Q: The target is UPF0235 protein E3J72_14100, and the binder is a nanobody.
Target sequence: MLEIRDSGRGIIIPVRATPGARRNAVLGLHGGRLKISVCAAPEGGKANKAVAGVLAKALRVRRSQVKLVTGETNRNKTFRVTGLTRDEIEARLNSL
Starting design: EVQLVESGGGLVQAGGSLRLSCVASGISFRAKFRAWYRQPPGNERDWVATITRAETNYADSVKGRFTVSRDNAKNTLYLQMNSLEPEDTATYYCWDFGKSIWGQGTLVTVSS

Structure prediction before any mutation:
């Protein structure tokens, strides 16, 4: 089960990132985290920006509504999403 | 209650093919984001393939050999597995995001 939580300042989404992949995509779950692949290399923050972009596109929100919270250099990351409820996030991911 | 039932597994020789099916049932079923996973004996469950409205994606180990597809009218997810190798031996599970549920699994054994 995807382990999202309401932080009071937005919804926290745990992510498992796969940099250097062939495609930018939401792939499924990895240990309670949303599995996201990106083409960008892991270094220099480019993968983090790409993951945030994939997440924003999947949720149909503006990029500014998605902020990296933890895991800047770790494949296990968390992102805060503003402007959607927990239920809205689940519904939008389900409709992919 | 929503259920996922996989079928089509069995024993097959290396180089052979199998087609797995996963039928979803239940009044509250709404999921469109689905995936196949597999669990090799004594190992953890690994991602295999994902299908969404827009695209399909595959693990590198199966790319070019496996094809995921679905029939929405029958509420069925398929995995066509070609050029099977002994390393493909595993219990295969379908997964549905909307209910975060797993099927019972279907065993695929690939003999050399």
């Amino acid at each position: 089960m995807l382990e999202i939580r309401d932080s009071g300042r937005g919804i926290i989404i745990p992510v498992r990132a796969t940099p250097g992949a062939r495609r930018n995509a939401v792939l499924g779950l990895h240990g309670g985290r949303l599995k996201i692949s990106v083409c960008a290399a892991p270094e220099g923050g480019k993968a983090n920006k790409a993951v945030a972009g994939v997440l924003a596109k999947a949720l149909r929100v503006r990029r500014s509504q998605v902020k990296l919270v933890t895991g800047e250099t770790n494949r296990n990351k968390t992102f805060r999403v503003t402007g959607l409820t927990r239920d809205e996030i689940e519904a939008r991911l389900n409709s992919l | 209650e929503v259920q996922l039932v996989e079928s089509g597994g069995g024993l097959v020789q290396a180089g052979g093919s199998l087609r797995l099916s996963c039928v979803a049932s239940g009044i509250s079923f709404r999921a469109k984001f689905r995936a196949w996973y597999r669990q090799p004996p004594g190992n953890e469950r690994d991602w295999v393939a994902t299908i969404t409205r827009a695209e399909t994606n595959y693990a590198d180990s199966v790319k070019g050999r496996f094809t995921v597809s679905r029939d929405n009218a029958k509420n069925t997810l398929y995995l066509q597995m070609n050029s099977l190798e002994p390393e493909d031996t595993a219990t295969y599970y379908c997964w549905d995001f909307g209910k975060s549920i797993w099927g019972q699994g279907t065993l695929v054994t690939v003999s050399s």
The binding labels here rest on interface scores from predicted structures, not on measurements. Start with p.Arg30Leu + p.Thr52Met, numbering straight along the chain. Arg30, in the binder's CDR1, has no steady contact with the target; Thr52, in CDR2, packs against the target's Leu96. Is the pair likely to make the binder stickier toward the target?

A: No, it is predicted to be less sticky, so the starting design stays the reference. The model gives neither new side chain a trustworthy position. Both are greasier than what they replace, yet the contacts don't show why that fails, or which swap is to blame.

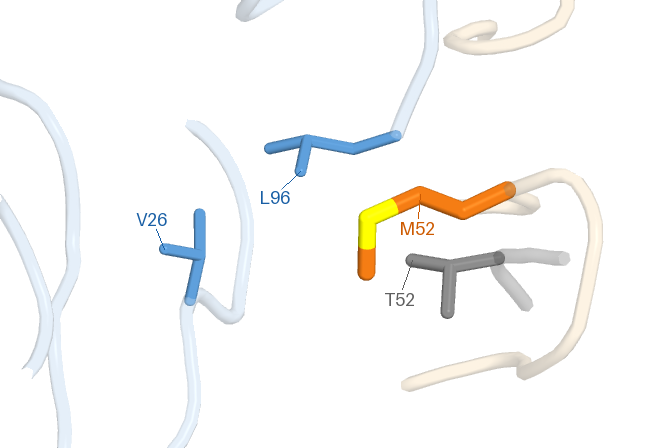
Close-up of p.Thr52Met near the target's Val26 and Leu96, with the old side chain gray, the new one orange and the target's residues blue. In every panel, a dashed line is a polar contact in that particular model; the text goes by what most predictions agree on, which may be fewer bonds.

Q: Next is p.Phe97Tyr, in CDR3. Phe97 lies against the target's Leu2, Leu93 and Asn94. Is binding impaired by adding a hydroxyl to that ring?

A: Yes, impaired, according to the prediction, and the reference keeps Phe97. The tyrosine has no reliable modelled placement. One possible reason is that its polar hydroxyl sits less easily than a plain ring beside leucines.

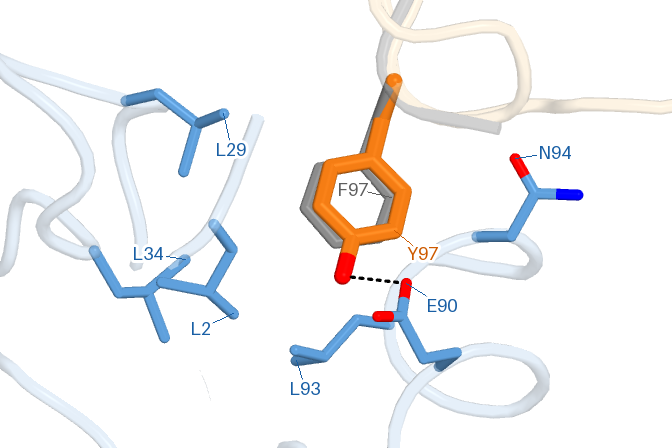
Close-up of p.Phe97Tyr with the target's Leu2, Glu90, Leu93 and Asn94 among the residues drawn.

Q: Now two CDR2 positions together: p.Thr52Ile + p.Glu55Arg. Thr52 touches the target's Leu96, while Glu55 forms a salt bridge with the target's Arg23. Does this candidate bring about stronger binding than that of the reference?

A: No, binding is predicted to weaken, and both swaps are dropped. No dependable contacts can be read for either. Arg55 puts a positive charge where a negative one had paired with Arg23, so repulsion probably contributes, though Ile52 can't be cleared.

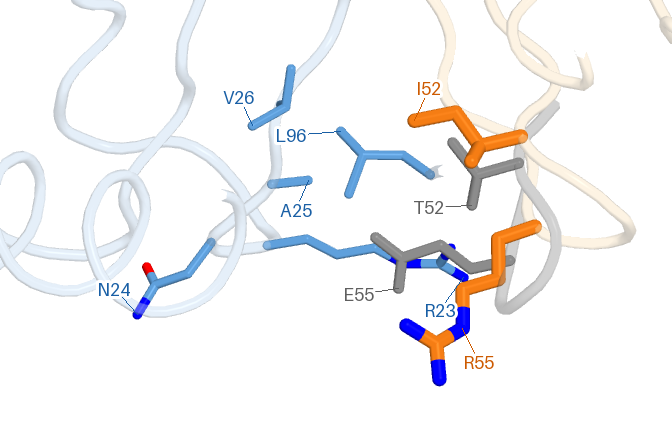
Close-up of p.Thr52Ile + p.Glu55Arg, with the target's Arg23 and Leu96 among the residues drawn.

Q: I'm worried p.Phe29Tyr + p.Asn57Asp might wreck binding. Phe29, in CDR1, has no steady contact. Asn57, in CDR2, hydrogen-bonds to the target's Arg23 and packs on its Leu27. Should I be?

A: Yes, binding is predicted to worsen by a large margin, so the reference stands. The contacts don't explain it: an aspartate near Arg23 might even look attractive on charge alone. The model is unsure where the new side chains go, and the two effects can't be separated.

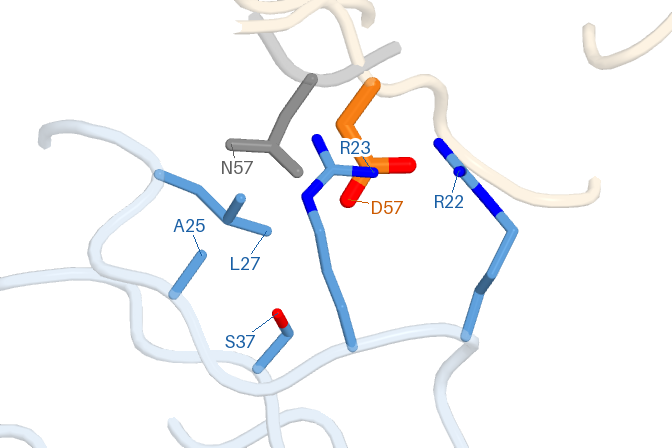
Close-up of p.Asn57Asp, with the target's Arg23 and Leu27 among the residues drawn.

Q: Could I trouble you to assess whether p.Glu55Ser + p.Phe97Trp turns this into a better or a worse binder? Glu55 holds the salt bridge to Arg23, and Phe97 packs on Leu2, Leu93 and Asn94, all on the target.

A: A worse binder, by the prediction, and neither swap is kept. Serine has no charge with which to hold that salt bridge, a likely part of the loss. How much the larger Trp97 adds is unknown, since its placement is uncertain.

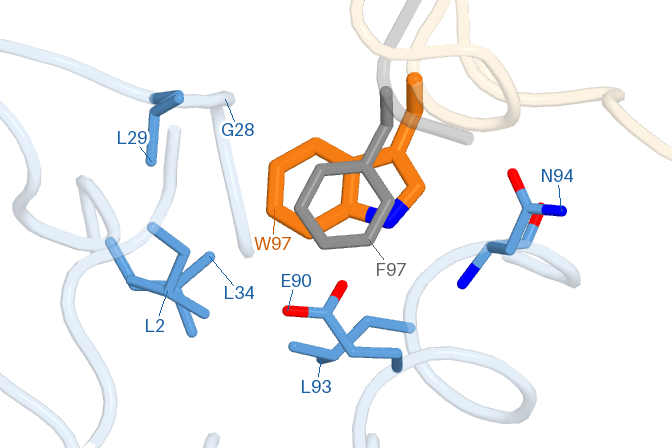
Close-up of p.Phe97Trp, with the target's Leu2, Leu93 and Asn94 among the residues drawn.

Q: Move to CDR1 and p.Phe33Val. Phe33 touches Val26, Leu27, Gly28, Asn94 and Leu96 of the target. Is the smaller side chain likely to make the binder stickier?

A: No, it is likely to be much less sticky, on the model's reckoning, so Phe33 stays. This swap is alone, so the large predicted drop belongs to it. Valine is smaller and lacks the ring, and probably covers less of that mostly nonpolar patch.

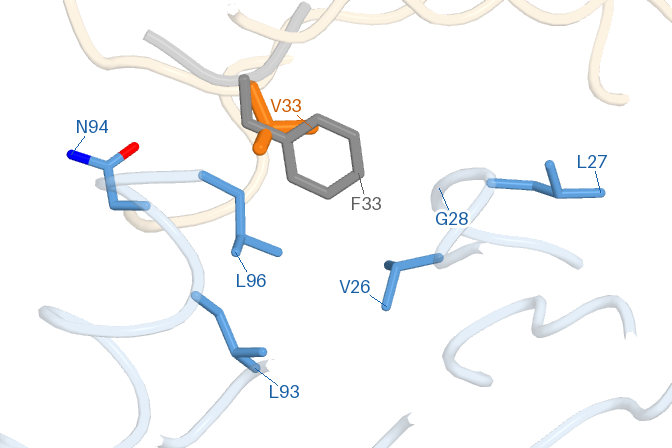
Close-up of p.Phe33Val among the target's Val26, Leu27, Gly28, Leu93, Asn94 and Leu96.

Q: What about p.Phe33Leu + p.Thr50Leu? Phe33 has the contacts just described. Thr50, in CDR2, packs on the target's Leu27, and its side chain hydrogen-bonds to that residue's backbone. Is binding impaired?

A: Yes, badly, in the prediction, and the pair is set aside. Leucine can't make Thr50's side-chain hydrogen bond, which may account for part of the drop. Phe33 changed too, so the blame is shared for now.

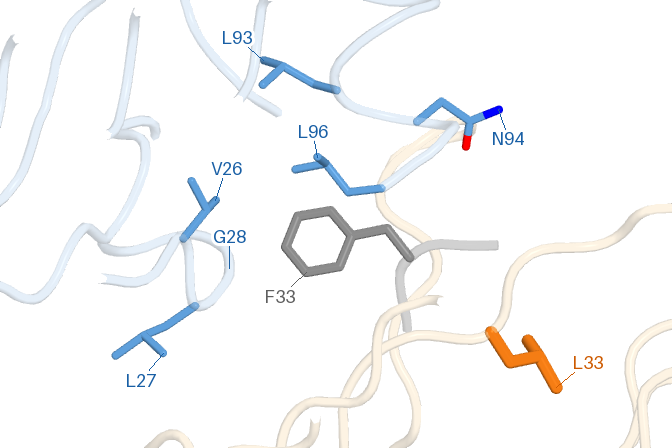
Close-up of p.Phe33Leu, laid onto the earlier design's pose, near the target's Val26, Leu27, Gly28 and Leu96.

Q: Now p.Thr52Ser + p.Ser100Gly. Thr52 rests on the target's Leu96; Ser100, in CDR3, packs on its Met1. Does the candidate bring about stronger binding than that of the reference?

A: No, the expected binding weakens, and the reference is unchanged. Each swap trims a side chain that had touched a nonpolar target residue, so lost contact is a reasonable guess. The share owed to each is unresolved.

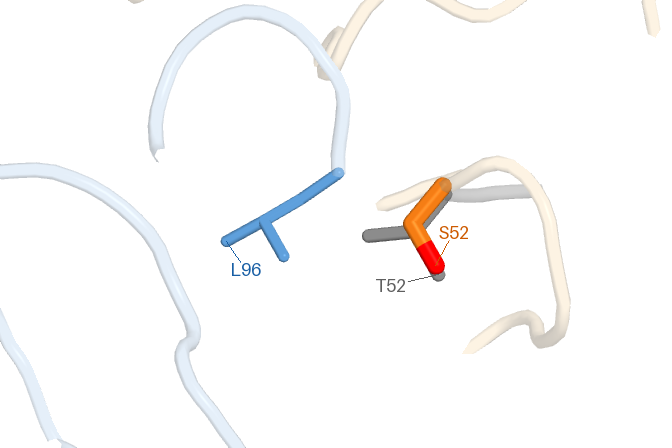
Close-up of p.Thr52Ser beside the target's Leu96.

Q: Back to position 33 with p.Phe33Tyr. It keeps the ring that faces Val26, Leu27, Gly28, Asn94 and Leu96. I'm worried it might wreck binding. Should I be?

A: Yes, binding is predicted to be far worse, and phenylalanine is retained. Keeping an aromatic ring isn't enough here. The added hydroxyl probably fits poorly among mostly nonpolar neighbors, though the model can't place it firmly.

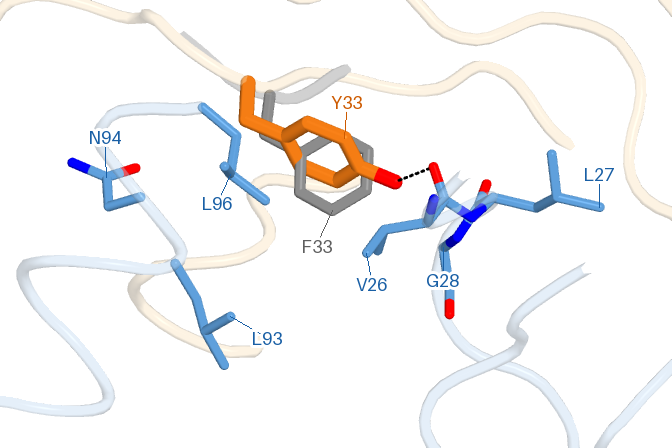
Close-up of p.Phe33Tyr among the target's Val26, Leu27, Gly28, Leu93, Asn94 and Leu96.

Q: Then take p.Phe33Leu by itself, leaving Thr50 alone. Leucine is nonpolar like the phenylalanine it replaces. Does it make a better or a worse binder?

A: A worse binder, as modelled, so it is not carried forward. The drop is plain but smaller than with p.Thr50Leu alongside, which suggests that losing Thr50 does harm of its own. Leucine is greasy but has no aromatic ring, and that may be what the patch misses.

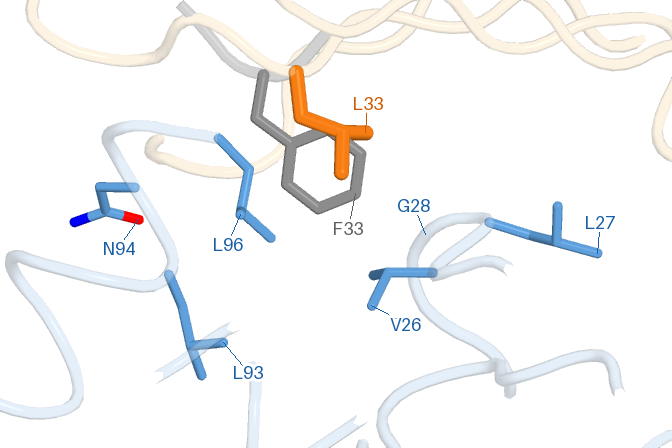
Close-up of p.Phe33Leu among the target's Val26, Leu27, Gly28, Leu93, Asn94 and Leu96.

Q: Consider p.Phe33Ala + p.Gly98Asp. Phe33 covers the same patch, and Gly98, in CDR3, hydrogen-bonds through its backbone to the target's Asn94. Is this pair likely to make the binder stickier?

A: No, it is predicted to be far less sticky, and the reference holds. Alanine leaves very little side chain to cover the patch, a probable cause. Asp98 may also hurt, but nothing here isolates it.

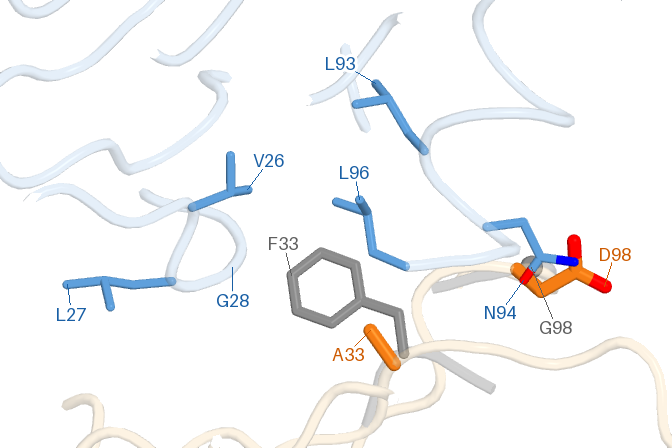
Close-up of p.Phe33Ala + p.Gly98Asp, laid onto the earlier design's pose, near the target's Val26, Leu27, Asn94 and Leu96.

Q: Two CDR3 positions next: p.Trp95Tyr + p.Ser100Tyr. Trp95 packs on the target's Gly28 and Leu29, and Ser100 on its Met1. Is binding impaired?

A: Yes, impaired, by the computed ranking, so both original residues stay. Tyr95 is smaller than tryptophan and more polar, which may cost contact with Leu29. Tyr100 could be equally responsible; neither has a dependable position.

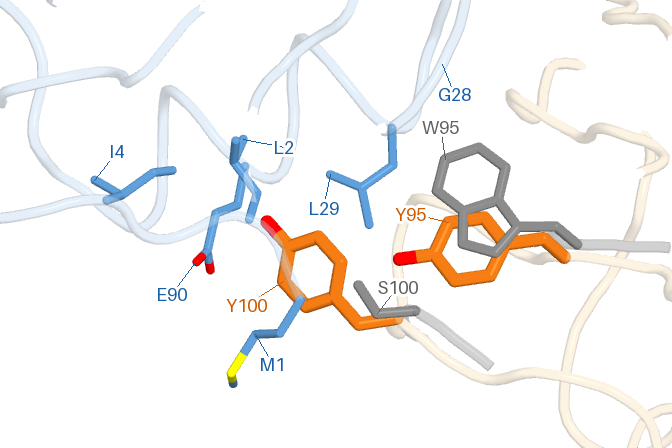
Close-up of p.Trp95Tyr + p.Ser100Tyr, with the target's Met1, Gly28 and Leu29 among the residues drawn.

Q: Try p.Phe33Leu + p.Asn57Gln. Phe33 sits on its nonpolar patch, while Asn57 hydrogen-bonds to Arg23 and packs on Leu27 of the target. Does this bring about stronger binding than that of the reference?

A: No, binding is predicted to weaken, and the pair is dropped. Leucine at 33 was already unfavorable alone, so it probably accounts for at least some of this. Gln57 shows no sign of rescuing it, but its own effect stays hidden.

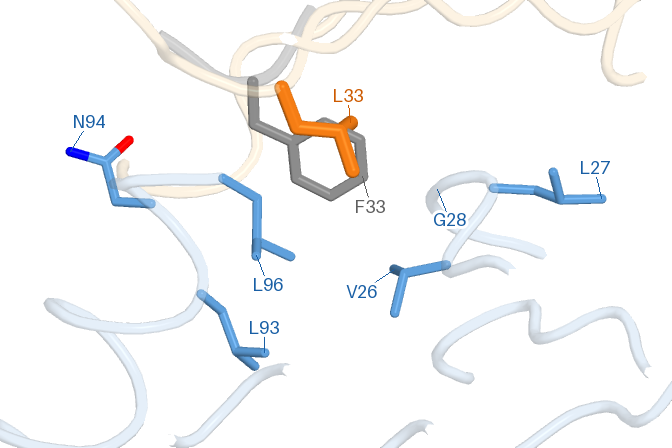
Close-up of p.Phe33Leu among the target's Val26, Leu27, Gly28, Leu93, Asn94 and Leu96.

Q: I'm worried p.Lys32Pro might wreck binding. Lys32, in CDR1, only grazes the target's Asn94, but proline is an unusual residue to introduce. Should I be?

A: No, it should enhance binding, the prediction says, and Pro32 joins the reference. The new residue packs on the target's Ser95 and Leu96. A compact, uncharged side chain probably suits this spot better than a long charged one.

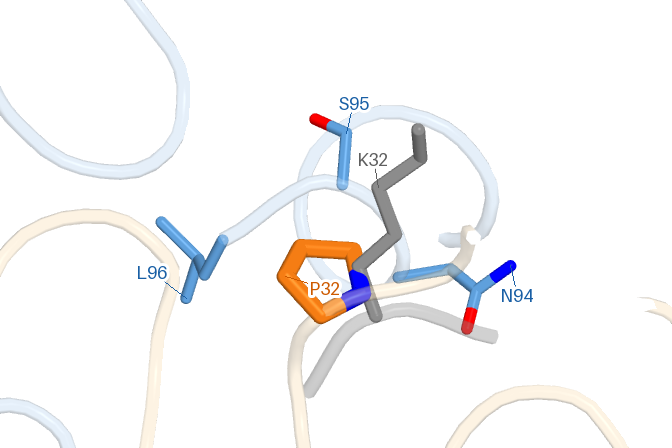
Close-up of p.Lys32Pro near the target's Asn94, Ser95 and Leu96.

Q: With Pro32 in place, take p.Trp95Glu. Trp95 lies against the target's Gly28 and Leu29. Better or worse binder?

A: A far worse binder, according to the model, so Trp95 remains. As a lone swap, it ties the large drop to this position. Glutamate trades a broad aromatic surface for a negative charge, which is likely a poor match for Leu29.

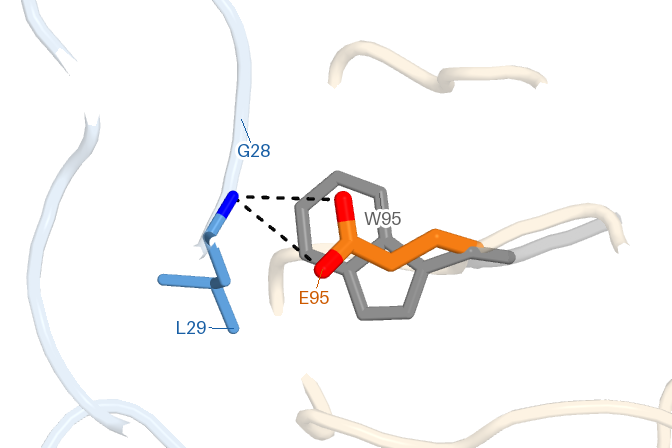
Close-up of p.Trp95Glu near the target's Gly28 and Leu29.

Q: Now p.Ala31Gly + p.Asn57Tyr. Ala31, in CDR1, just brushes the target's Asn94, and in the current reference Asn57 packs on Leu27. Is the pair likely to make the binder stickier?

A: Yes, likely much stickier, in the predicted ranking, and both swaps are carried forward. Tyr57 now packs on the target's Arg23, Ala25 and Leu27, while Gly31 still only grazes Asn94. Elsewhere, the binder's Asp60 gains a salt bridge with the target's Arg22, and Trp47 loses its hydrogen bond to Leu27's backbone. The broader reach of Tyr57 is a plausible source of the gain, but the pair was tested together.

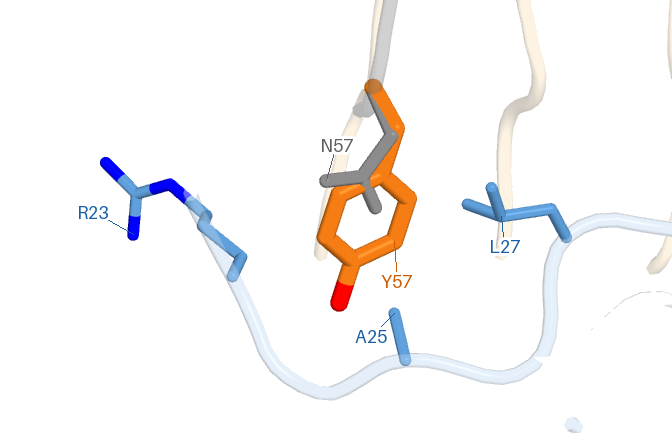
Close-up of p.Asn57Tyr near the target's Arg23, Ala25 and Leu27.

Q: Does position 57 need that ring? Take p.Tyr57Ile, replacing the tyrosine that touches Arg23, Ala25 and Leu27. Is binding impaired?

A: Yes, impaired, by the prediction, so Tyr57 stays. Isoleucine still packs on the target's Arg23 and Leu27 but no longer reaches Ala25. Its smaller, non-aromatic side chain probably covers less of the surface.

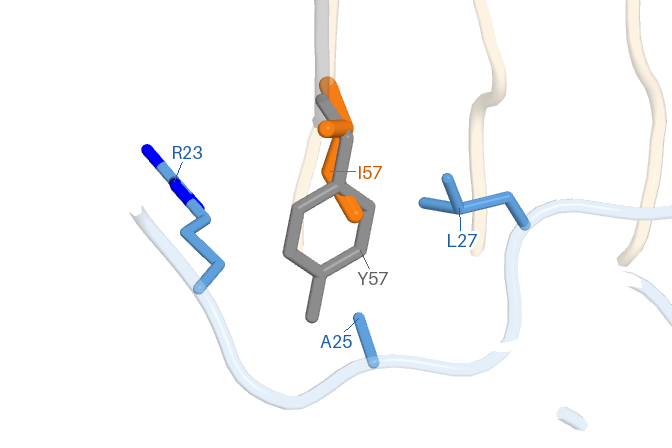
Close-up of p.Tyr57Ile near the target's Arg23, Ala25 and Leu27.

Q: Consider p.Arg30Asn + p.Phe97Tyr. Arg30 still has no steady contact. Phe97 now packs on the target's Leu2, Glu90, Leu93 and Asn94. The tyrosine was tried before, on the starting design. Does the pair bring about stronger binding than that of the reference?

A: Yes, stronger binding is predicted, and both swaps are kept. Tyr97 hydrogen-bonds to the target's Glu90 and still packs on Glu90, Leu93 and Asn94, though contact with Leu2 goes. Asn30 lightly touches Asn94, while Gly98 loses its backbone hydrogen bond there. The new polar contact may help, but whether Asn30 or the changed background reverses the earlier result for tyrosine is unresolved.

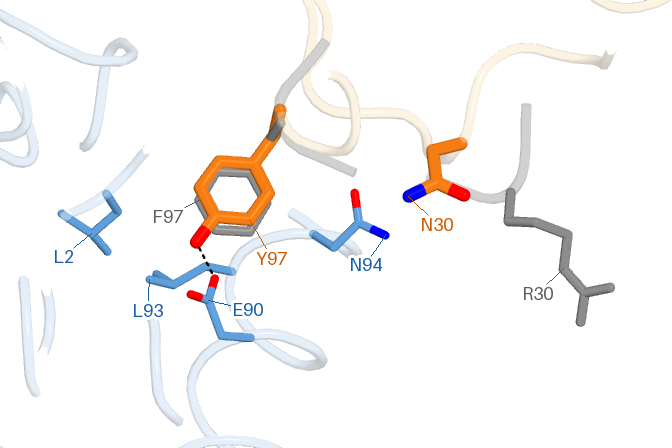
Close-up of p.Arg30Asn + p.Phe97Tyr near the target's Leu2, Glu90, Leu93 and Asn94.

Q: Which design is the overall best, and what does this target want from a binder?

A: The latest reference is the overall best, predicted to be far better than the start. It carries p.Arg30Asn + p.Ala31Gly + p.Lys32Pro + p.Asn57Tyr + p.Phe97Tyr.
Final design: EVQLVESGGGLVQAGGSLRLSCVASGISFNGPFRAWYRQPPGNERDWVATITRAETYYADSVKGRFTVSRDNAKNTLYLQMNSLEPEDTATYYCWDYGKSIWGQGTLVTVSS

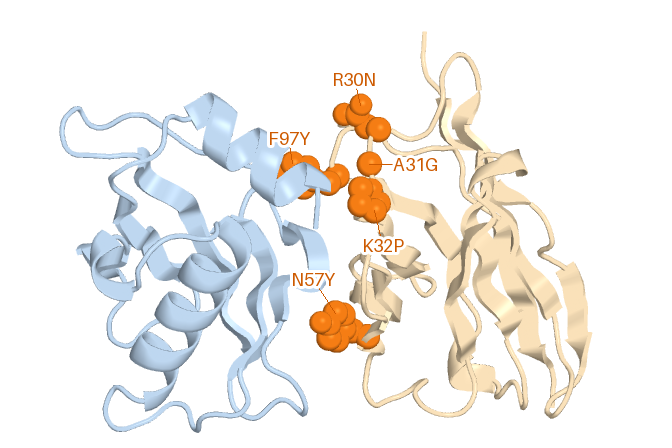
The whole final complex, with the target pale blue, the binder pale orange, and the side chains that differ from the start shown as orange spheres.

The predictions favor a large aromatic core against the target's nonpolar strand residues. Position 33 wants phenylalanine specifically: leucine, valine and tyrosine each lose out alone. Position 95 favors tryptophan over a charged glutamate; tyrosine there was tested only alongside another swap. Position 57 favors tyrosine over isoleucine, with reach across Arg23, Ala25 and Leu27.

Around that core, a compact proline suits position 32. Thr50 is worth keeping for its hydrogen bond to Leu27's backbone. Near the target's arginines, negative charge looks useful: Asp60 pairs with Arg22 in the final model, and both candidates that removed Glu55 did worse, though always with a second swap. Every change to Thr52 also came in a losing pair, so leaving it alone is the cautious choice.

Position 97 depends on context: tyrosine loses in the starting design but is part of a winning pair later, where it meets Glu90. Avoid shrinking or adding polarity at Phe33, and avoid putting a negative charge in place of Trp95. Whether any of these designs truly binds remains unknown.